Client: The target is an EthD family reductase from Pseudomonadota: MIKLIVAIHRRPDMSPEAFHTHWRTQHAALVKNNPATQKYVRKYVQCHTTAESYAQGEAAFDGTAELWFDSAADRDAFFSDPDYLTHIQPDESRFADMTRTVFFVTEEEAVFECAVV

The starting design is a 65-residue minibinder: SPENGASPEQIEKIVKQSREWFDKNGQKGLDHIKMLARIVKQDSDAWAEALEKLIKEAEEELAAQ

This is the structural model for those sequences.
């Protein structure tokens, strides 16, 4: 299983509030309900920069999208799938500045997991 | 075999899908292929070369229009 981290900057003309609302609601629904997501993505997590981080001037990004796939092949198939391209991809530019967005290809190392109480 | 996971069959399929998307959408399709290439080249040079060949072809076709 592999992980892609997408570090996102919001559109320059968009407030943090408008960005986080659109991403958390409209974009999240598009991702969750897409057949390509169901086929290839094993886990999808949005990390939203906190209001406190903005207030303290510490926000490096507006957030991250974290996607898990069984393989690099499944990741690449997802981003080339017609359902992704038709329904998810056009919504990305409605809230994200794709020119500043960073794609970070990773391999996770699970160093410690706390026991569930 | 590809060191970073994609089979020759998978590479061929994605290049075909990307080509079809470019044929339908022009510059917007090319922009997407470039984004995909940025992800893929972090895993494999061979994979990236297949997409870079398509990008070059697409750029030449747009310039000829």
């Amino acid at each position: 299983m592999i992980k892609l981290i997408v570090a996102i900057h919001r559109r320059p003309d968009m407030s943090p509030e408008a960005f986080h609302t659109h991403w958390r609601t409209q974009h999240a629904a598009l991702v969750k309900n897409n057949p390509a997501t169901q086929k290839y993505v094993r886990k999808y997590v949005q990390c939203h920069t906190t209001a406190e981080s903005y207030a303290q001037g510490e926000a490096a990004f507006d957030g991250t999208a974290e996607l898990w796939f069984d393989s690099a092949a499944d990741r690449d198939a997802f981003f080339s799938d017609p359902d992704y391209l038709t329904h998810i991809q056009p919504d990305e530019s409605r809230f994200a500045d794709m020119t500043r967005t960073v794609f970070f290809v990773t391999e996770e190392e699970a160093v410690f997991e706390c026991a569930v109480v | 075999s590809p060191e970073n996971g994609a089979s020759p069959e998978q590479i061929e399929k994605i290049v075909k899908q990307s080509r079809e998307w470019f044929d339908k959408n022009g510059q917007k399709g090319l922009d997407h292929i470039k984004m995909l290439a940025r992800i893929v080249k972090q895993d494999s040079d061979a994979w990236a070369e297949a997409l870079e060949k398509l990008i070059k072809e697409a750029e030449e076709e747009l310039a000829a229009q």

What is the site like?

Consultant: It combines a largely helical stretch of the target, from A72 to Q89, with strand residues L4, F103 and V105. The binder's first helix lies along the helical part, its second reaches across to the strands, and its third touches target D76. All structures and binding effects here are computed, and it would take experiments to confirm them.

Client: What does I39D do to the binder?

Consultant: It scores below the starting design, which remains the running best. In the second helix, I39 nestles against target L4, R75, F79 and F103. With aspartate there is no reliable placement of the binder, probably because a charge suits this mostly oily patch poorly.

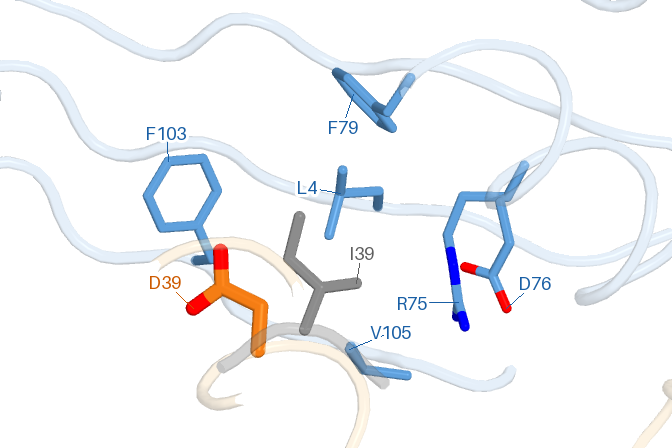
I39D overlaid on the earlier pose near target L4, R75, F79 and F103, with the old side chain gray, the new one orange and target residues blue. These views use one predicted model apiece and draw its polar contacts as dashes; the description keeps to bonds found in a majority of the models.

Client: And H32Y, in the same helix?

Consultant: The calculation disfavors it. H32 hydrogen-bonds to the backbone of target F79 and rests against F79, Y84 and L85. The mutant's position is uncertain, but the longer tyrosine may be unable to reproduce that geometry.

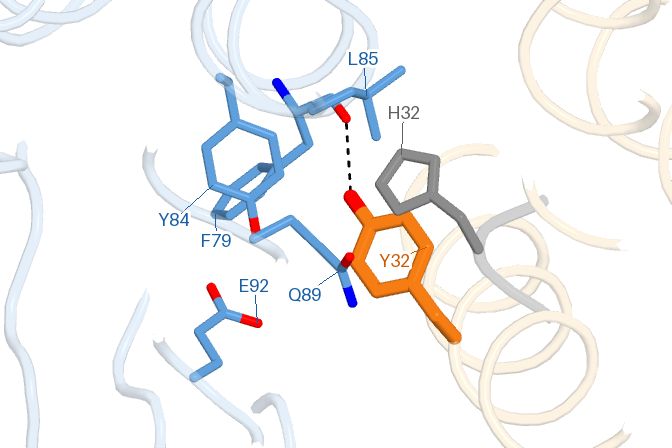
H32Y beside target F79, Y84 and L85.

Client: How does W21F fare?

Consultant: It is expected to help, and becomes the running best. In the first helix, tryptophan touches target L85, while phenylalanine reaches both L85 and Q89. The smaller ring seems to sit better on this helical surface.

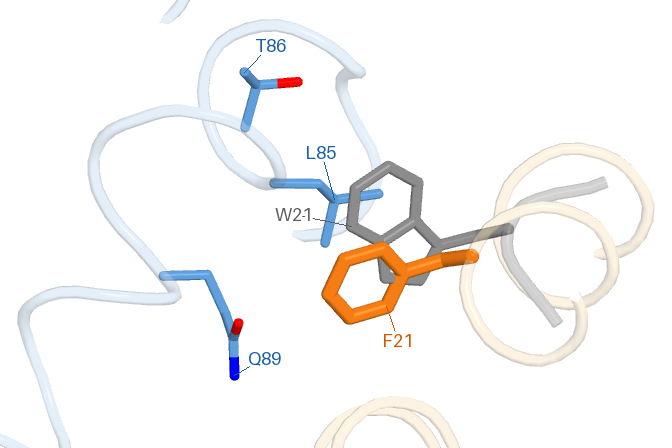
W21F with target L85, T86 and Q89.

Client: What about L36V?

Consultant: The modelled interaction gets weaker. L36, in the second helix, grazes target D76, F79 and S80. Valine no longer reaches D76, and binder Q17 loses a hydrogen bond to target S80. Leucine may therefore support the surrounding interface despite its light contact.

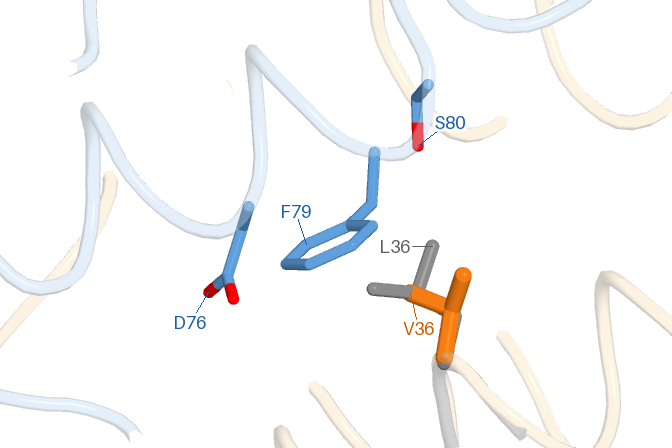
L36V near target D76, F79 and S80.

Client: What happens with Q10I+Q42T+W47F?

Consultant: This mutant scores below the running best. Position 10 gives up a faint contact with target A73, while F47 leans on target D76 as tryptophan does. T42 still touches target V105 but lacks glutamine's hydrogen bonds to the F103 and V105 backbone. Threonine's shorter reach is a plausible cause, though other contacts also change and no replacement is isolated.

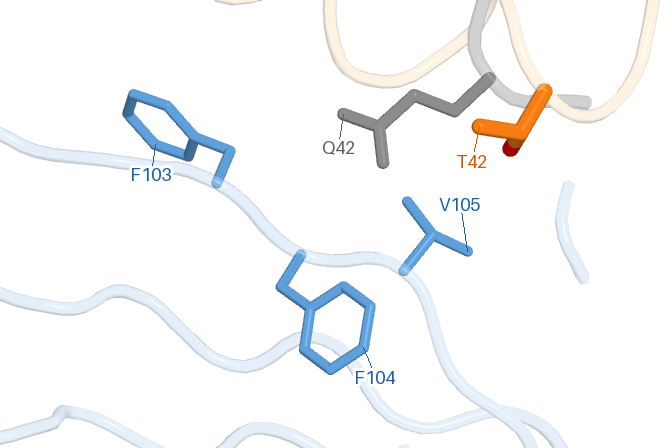
Q42T beside target F103, F104 and V105.

Client: And G5L, in the opening loop?

Consultant: It is favored by the calculation and carried forward. Glycine has no lasting target contact, whereas leucine brushes target A72 and A73. Binder A6 also settles against target A73, and binder Q17 against target S80, so part of the benefit may be indirect.

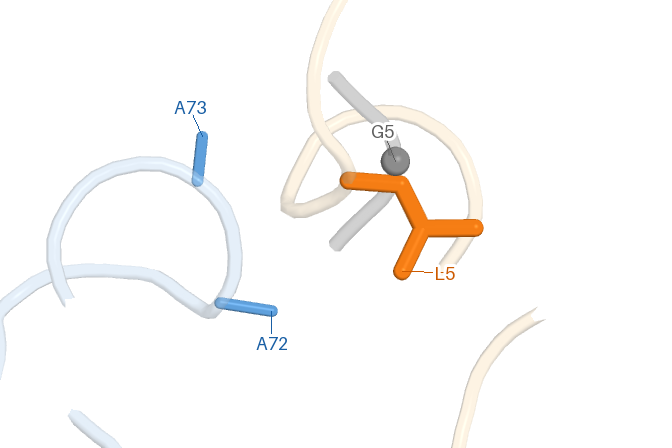
G5L with target A72 and A73.

Client: What does S18L do?

Consultant: It scores about level with the running best and is not kept. Leucine turns this first-helix position's glancing contact with target S80 into proper packing, but binder Q17 stops packing there. The gain and loss may cancel.

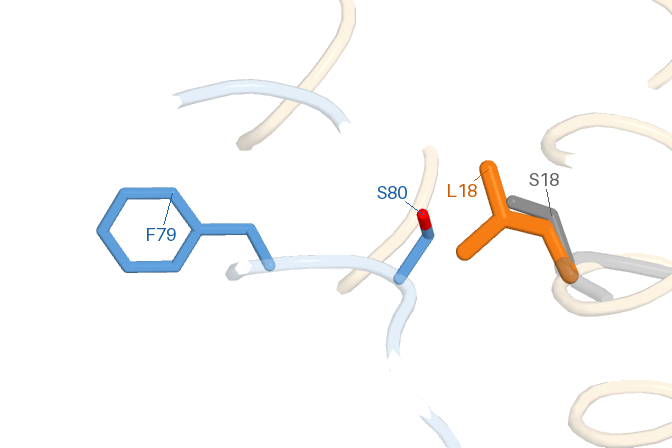
S18L near target F79 and S80.

Client: How about L36E?

Consultant: It is expected to hurt badly. Leucine's light contacts with target D76, F79 and S80 give way to an uncertain binding arrangement. A carboxylate is probably unwelcome beside an aromatic ring and another acid.

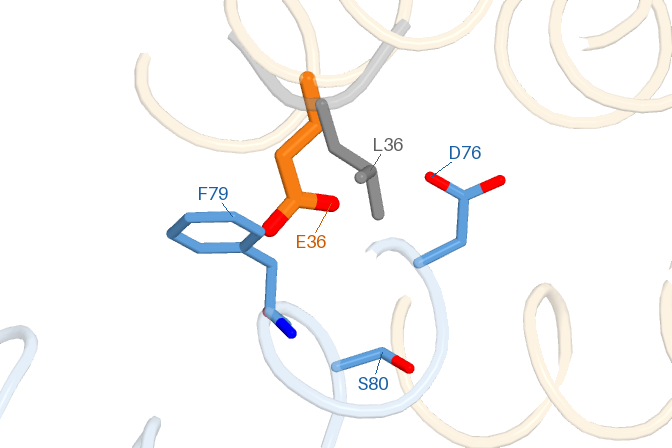
L36E overlaid on the earlier pose, with target D76, F79 and S80.

Client: And F21S+M35I+Q42E?

Consultant: The modelled interaction gets much weaker, and the binder cannot be placed with confidence. Serine removes the ring that meets target L85 and Q89, isoleucine puts a branched chain where methionine meets target F103, and glutamate cannot donate a side-chain hydrogen bond to the target's strand. Any of these could contribute.

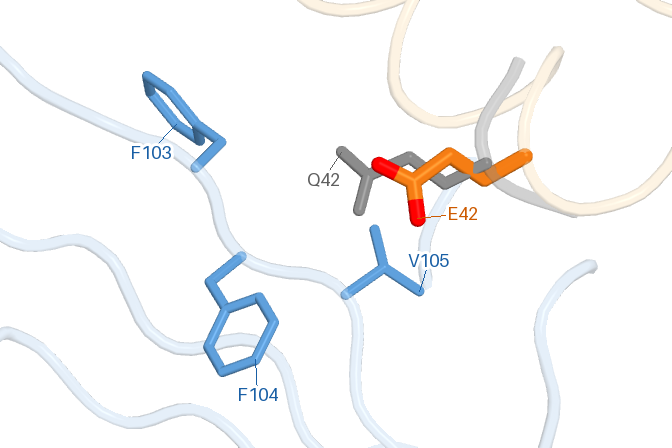
Q42E with target F103, F104 and V105.

Client: What comes of A6P+Q17N+A58L?

Consultant: It scores far above the running best and takes its place. P6 keeps the contact with target A73 and may stiffen the loop. Where Q17 bonds to and touches target S80, N17 hydrogen-bonds to its backbone and lies against both S80 and P82. Position 58, in the third helix, has no steady target contact either way. The credit belongs to the combination.

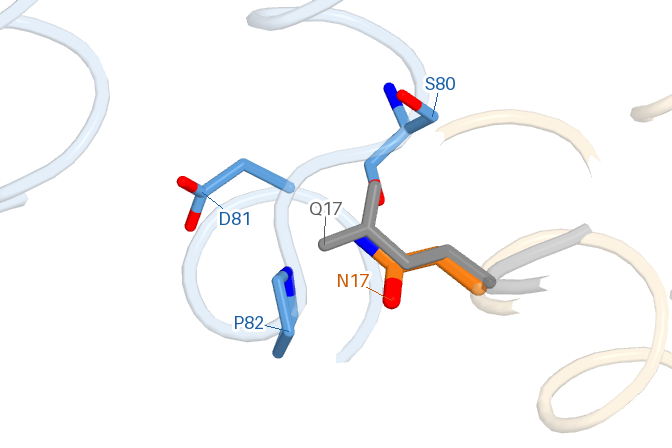
Q17N beside target S80, D81 and P82.

Client: What about I14R+H32V+Q42W?

Consultant: The calculation strongly disfavors it and finds no dependable pose. Arginine brings length and charge where I14 fits against target D76, A77 and S80. Valine cannot make histidine's hydrogen bond to target F79, and tryptophan replaces the slim amide bonded to the target's strand. Their separate effects are unknown.

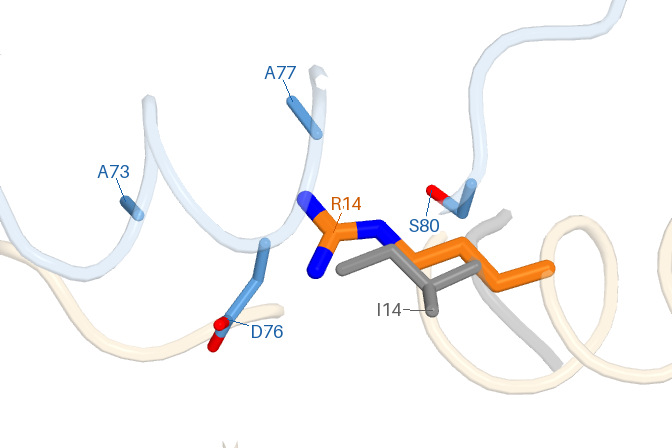
I14R near target A73, D76, A77 and S80.

Client: And H32K alone?

Consultant: It scores far below the running best. Lysine keeps contact with target Q89 and forms a salt bridge with E92, but abandons the F79 backbone bond and the packing against Y84 and L85. Binder F21 also loses target Q89. An ion pair apparently cannot replace histidine's combination of shape and hydrogen bonding.

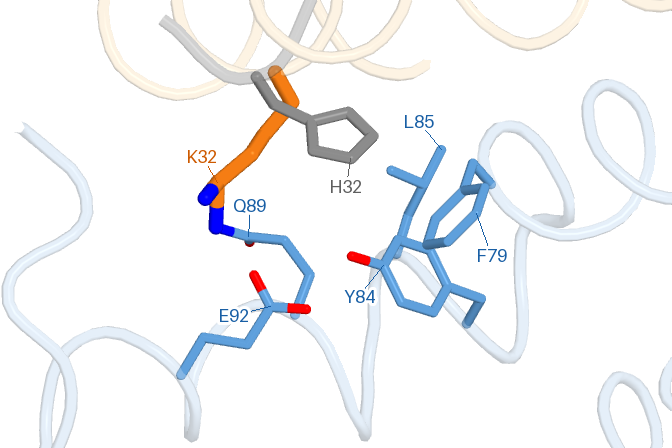
H32K with target F79, Y84, L85, Q89 and E92.

Client: How does D43W compare?

Consultant: It is expected to hurt considerably. D43, in the second helix, forms a salt bridge with target R75. Tryptophan instead spreads over target L4, R75, F79, F103 and V105 and hydrogen-bonds to D76. However, the binder shifts, losing its N4 backbone bonds to target A72 and A73 and its P6 contact with A73. Those losses, with the salt bridge, seem to outweigh the new packing.

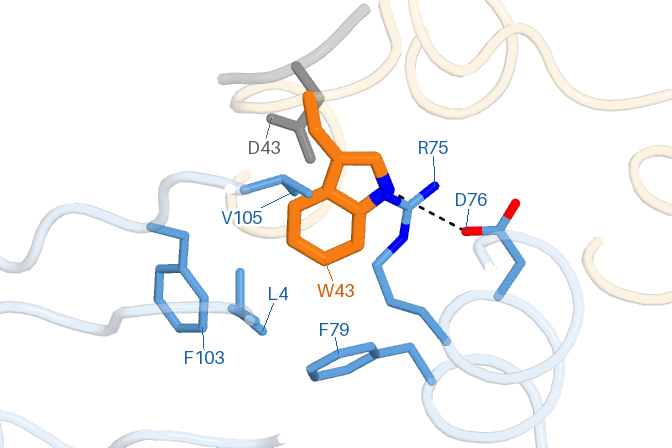
D43W, with the old binder overlaid on the new pose, near target L4, R75, D76, F79, F103 and V105.

Client: What does S18L do in the current background?

Consultant: Here the modelled interaction gets stronger, and the replacement is kept. Leucine again presses against target S80, which serine only skims, but now no neighboring contact is lost. Binder N17 may accommodate it better than Q17 does, although positions 6 and 58 also differ.

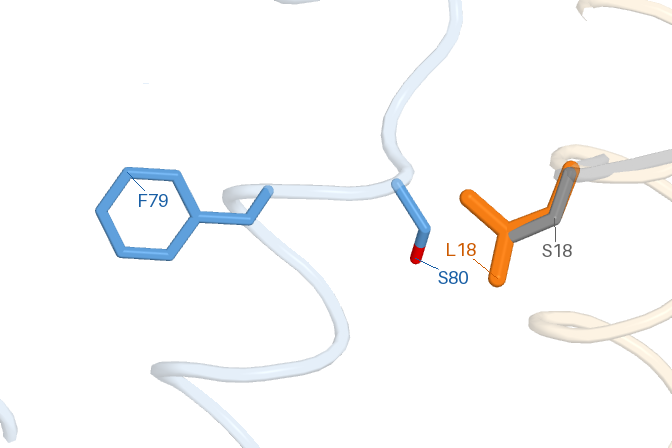
S18L beside target F79 and S80.

Client: And L36K?

Consultant: It is heavily disfavored by the calculation. Lysine makes a salt bridge with target D76 and packs against F79, both of which leucine merely grazes, so the contacts do not explain the result. One possibility, consistent with L36E, is the cost of partly burying a charge.

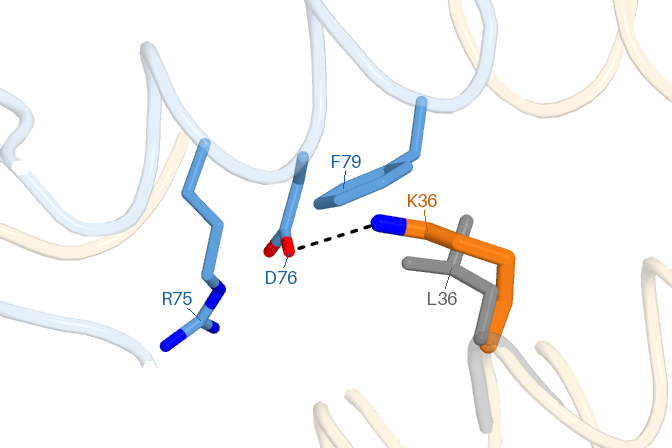
L36K with target R75, D76 and F79.

Client: What about D43Q?

Consultant: This mutant scores below the running best. Glutamine hydrogen-bonds to target R75 and touches V105, but the salt bridge is gone. A neutral amide appears to be only a partial substitute for the charge.

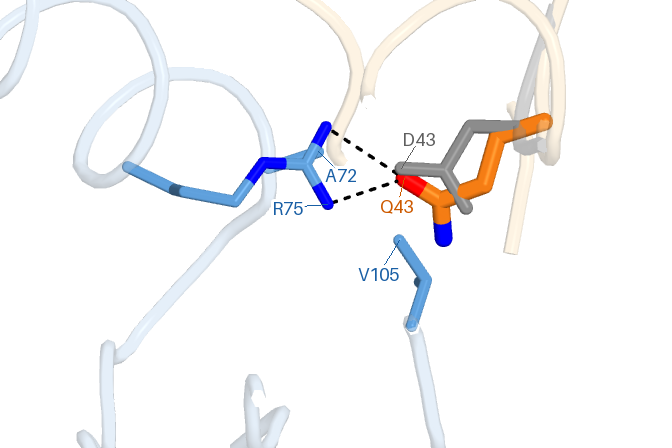
D43Q near target A72, R75 and V105.

Client: And D43L?

Consultant: The modelled interaction becomes far weaker. Leucine only brushes target A72 and R75, offering the arginine no polar partner. Among other rearrangements, binder Q42 loses its hydrogen bond to the target F103 backbone. Together, the replacements at 43 suggest that the charge pairing matters.

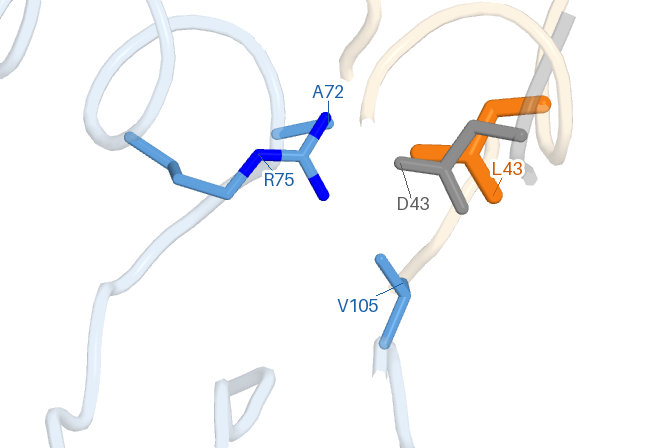
D43L beside target A72, R75 and V105.

Client: How does I14F fare?

Consultant: It is expected to hurt a great deal. Phenylalanine meets target D76, A77 and S80 just as isoleucine does. Binder N17 stops packing against target S80, while binder H32 and W47 gain contacts. These changes do not clearly explain so large a drop, though the ring may crowd the first helix.

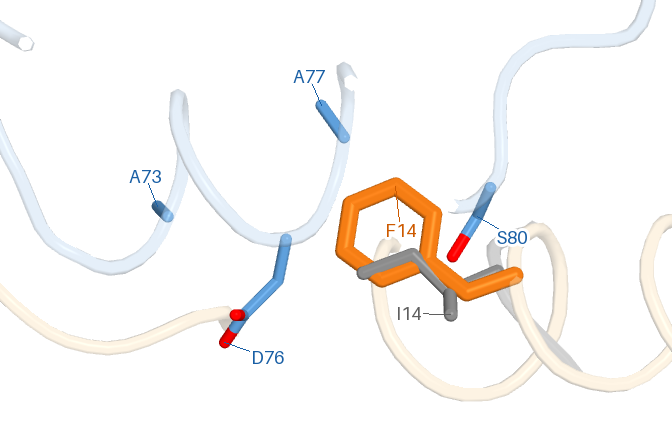
I14F with target A73, D76, A77 and S80.

Client: Which design ranks highest overall?

Consultant: The one carrying G5L+A6P+Q17N+S18L+W21F+A58L, which scores far above the start and has a confidently predicted interface: SPENLPSPEQIEKIVKNLREFFDKNGQKGLDHIKMLARIVKQDSDAWAEALEKLIKELEEELAAQ

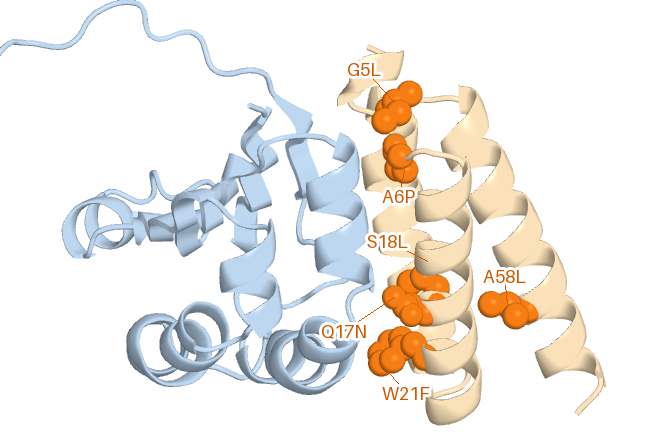
The final complex, with the target pale blue, the binder pale orange and side chains that differ from the start as orange spheres.

Client: What does this target want from a binder?

Consultant: The predictions favor closely fitted packing around well-placed polar contacts. On the binder's second helix, that means histidine at 32 bonding to the target F79 backbone, glutamine at 42 bonding to the target F103 and V105 backbone, and aspartate at 43 pairing with target R75. Between them, hydrophobic M35 and I39 cover target F103, and leucine is preferred at 36.

On the first helix, they favor isoleucine at 14 and leucine at 18 around target S80, and phenylalanine at 21 against target L85 and Q89. Leucine suits loop position 5. Binder P6, N17 and L58 are favored as a group, and L18 is expected to help only in the background containing them.

They argue against charges at 36 or 39, a bulky ring at 14, and replacing H32 or D43. An added salt bridge or broader packing can still give weaker predicted binding, so weigh each new contact against what it displaces.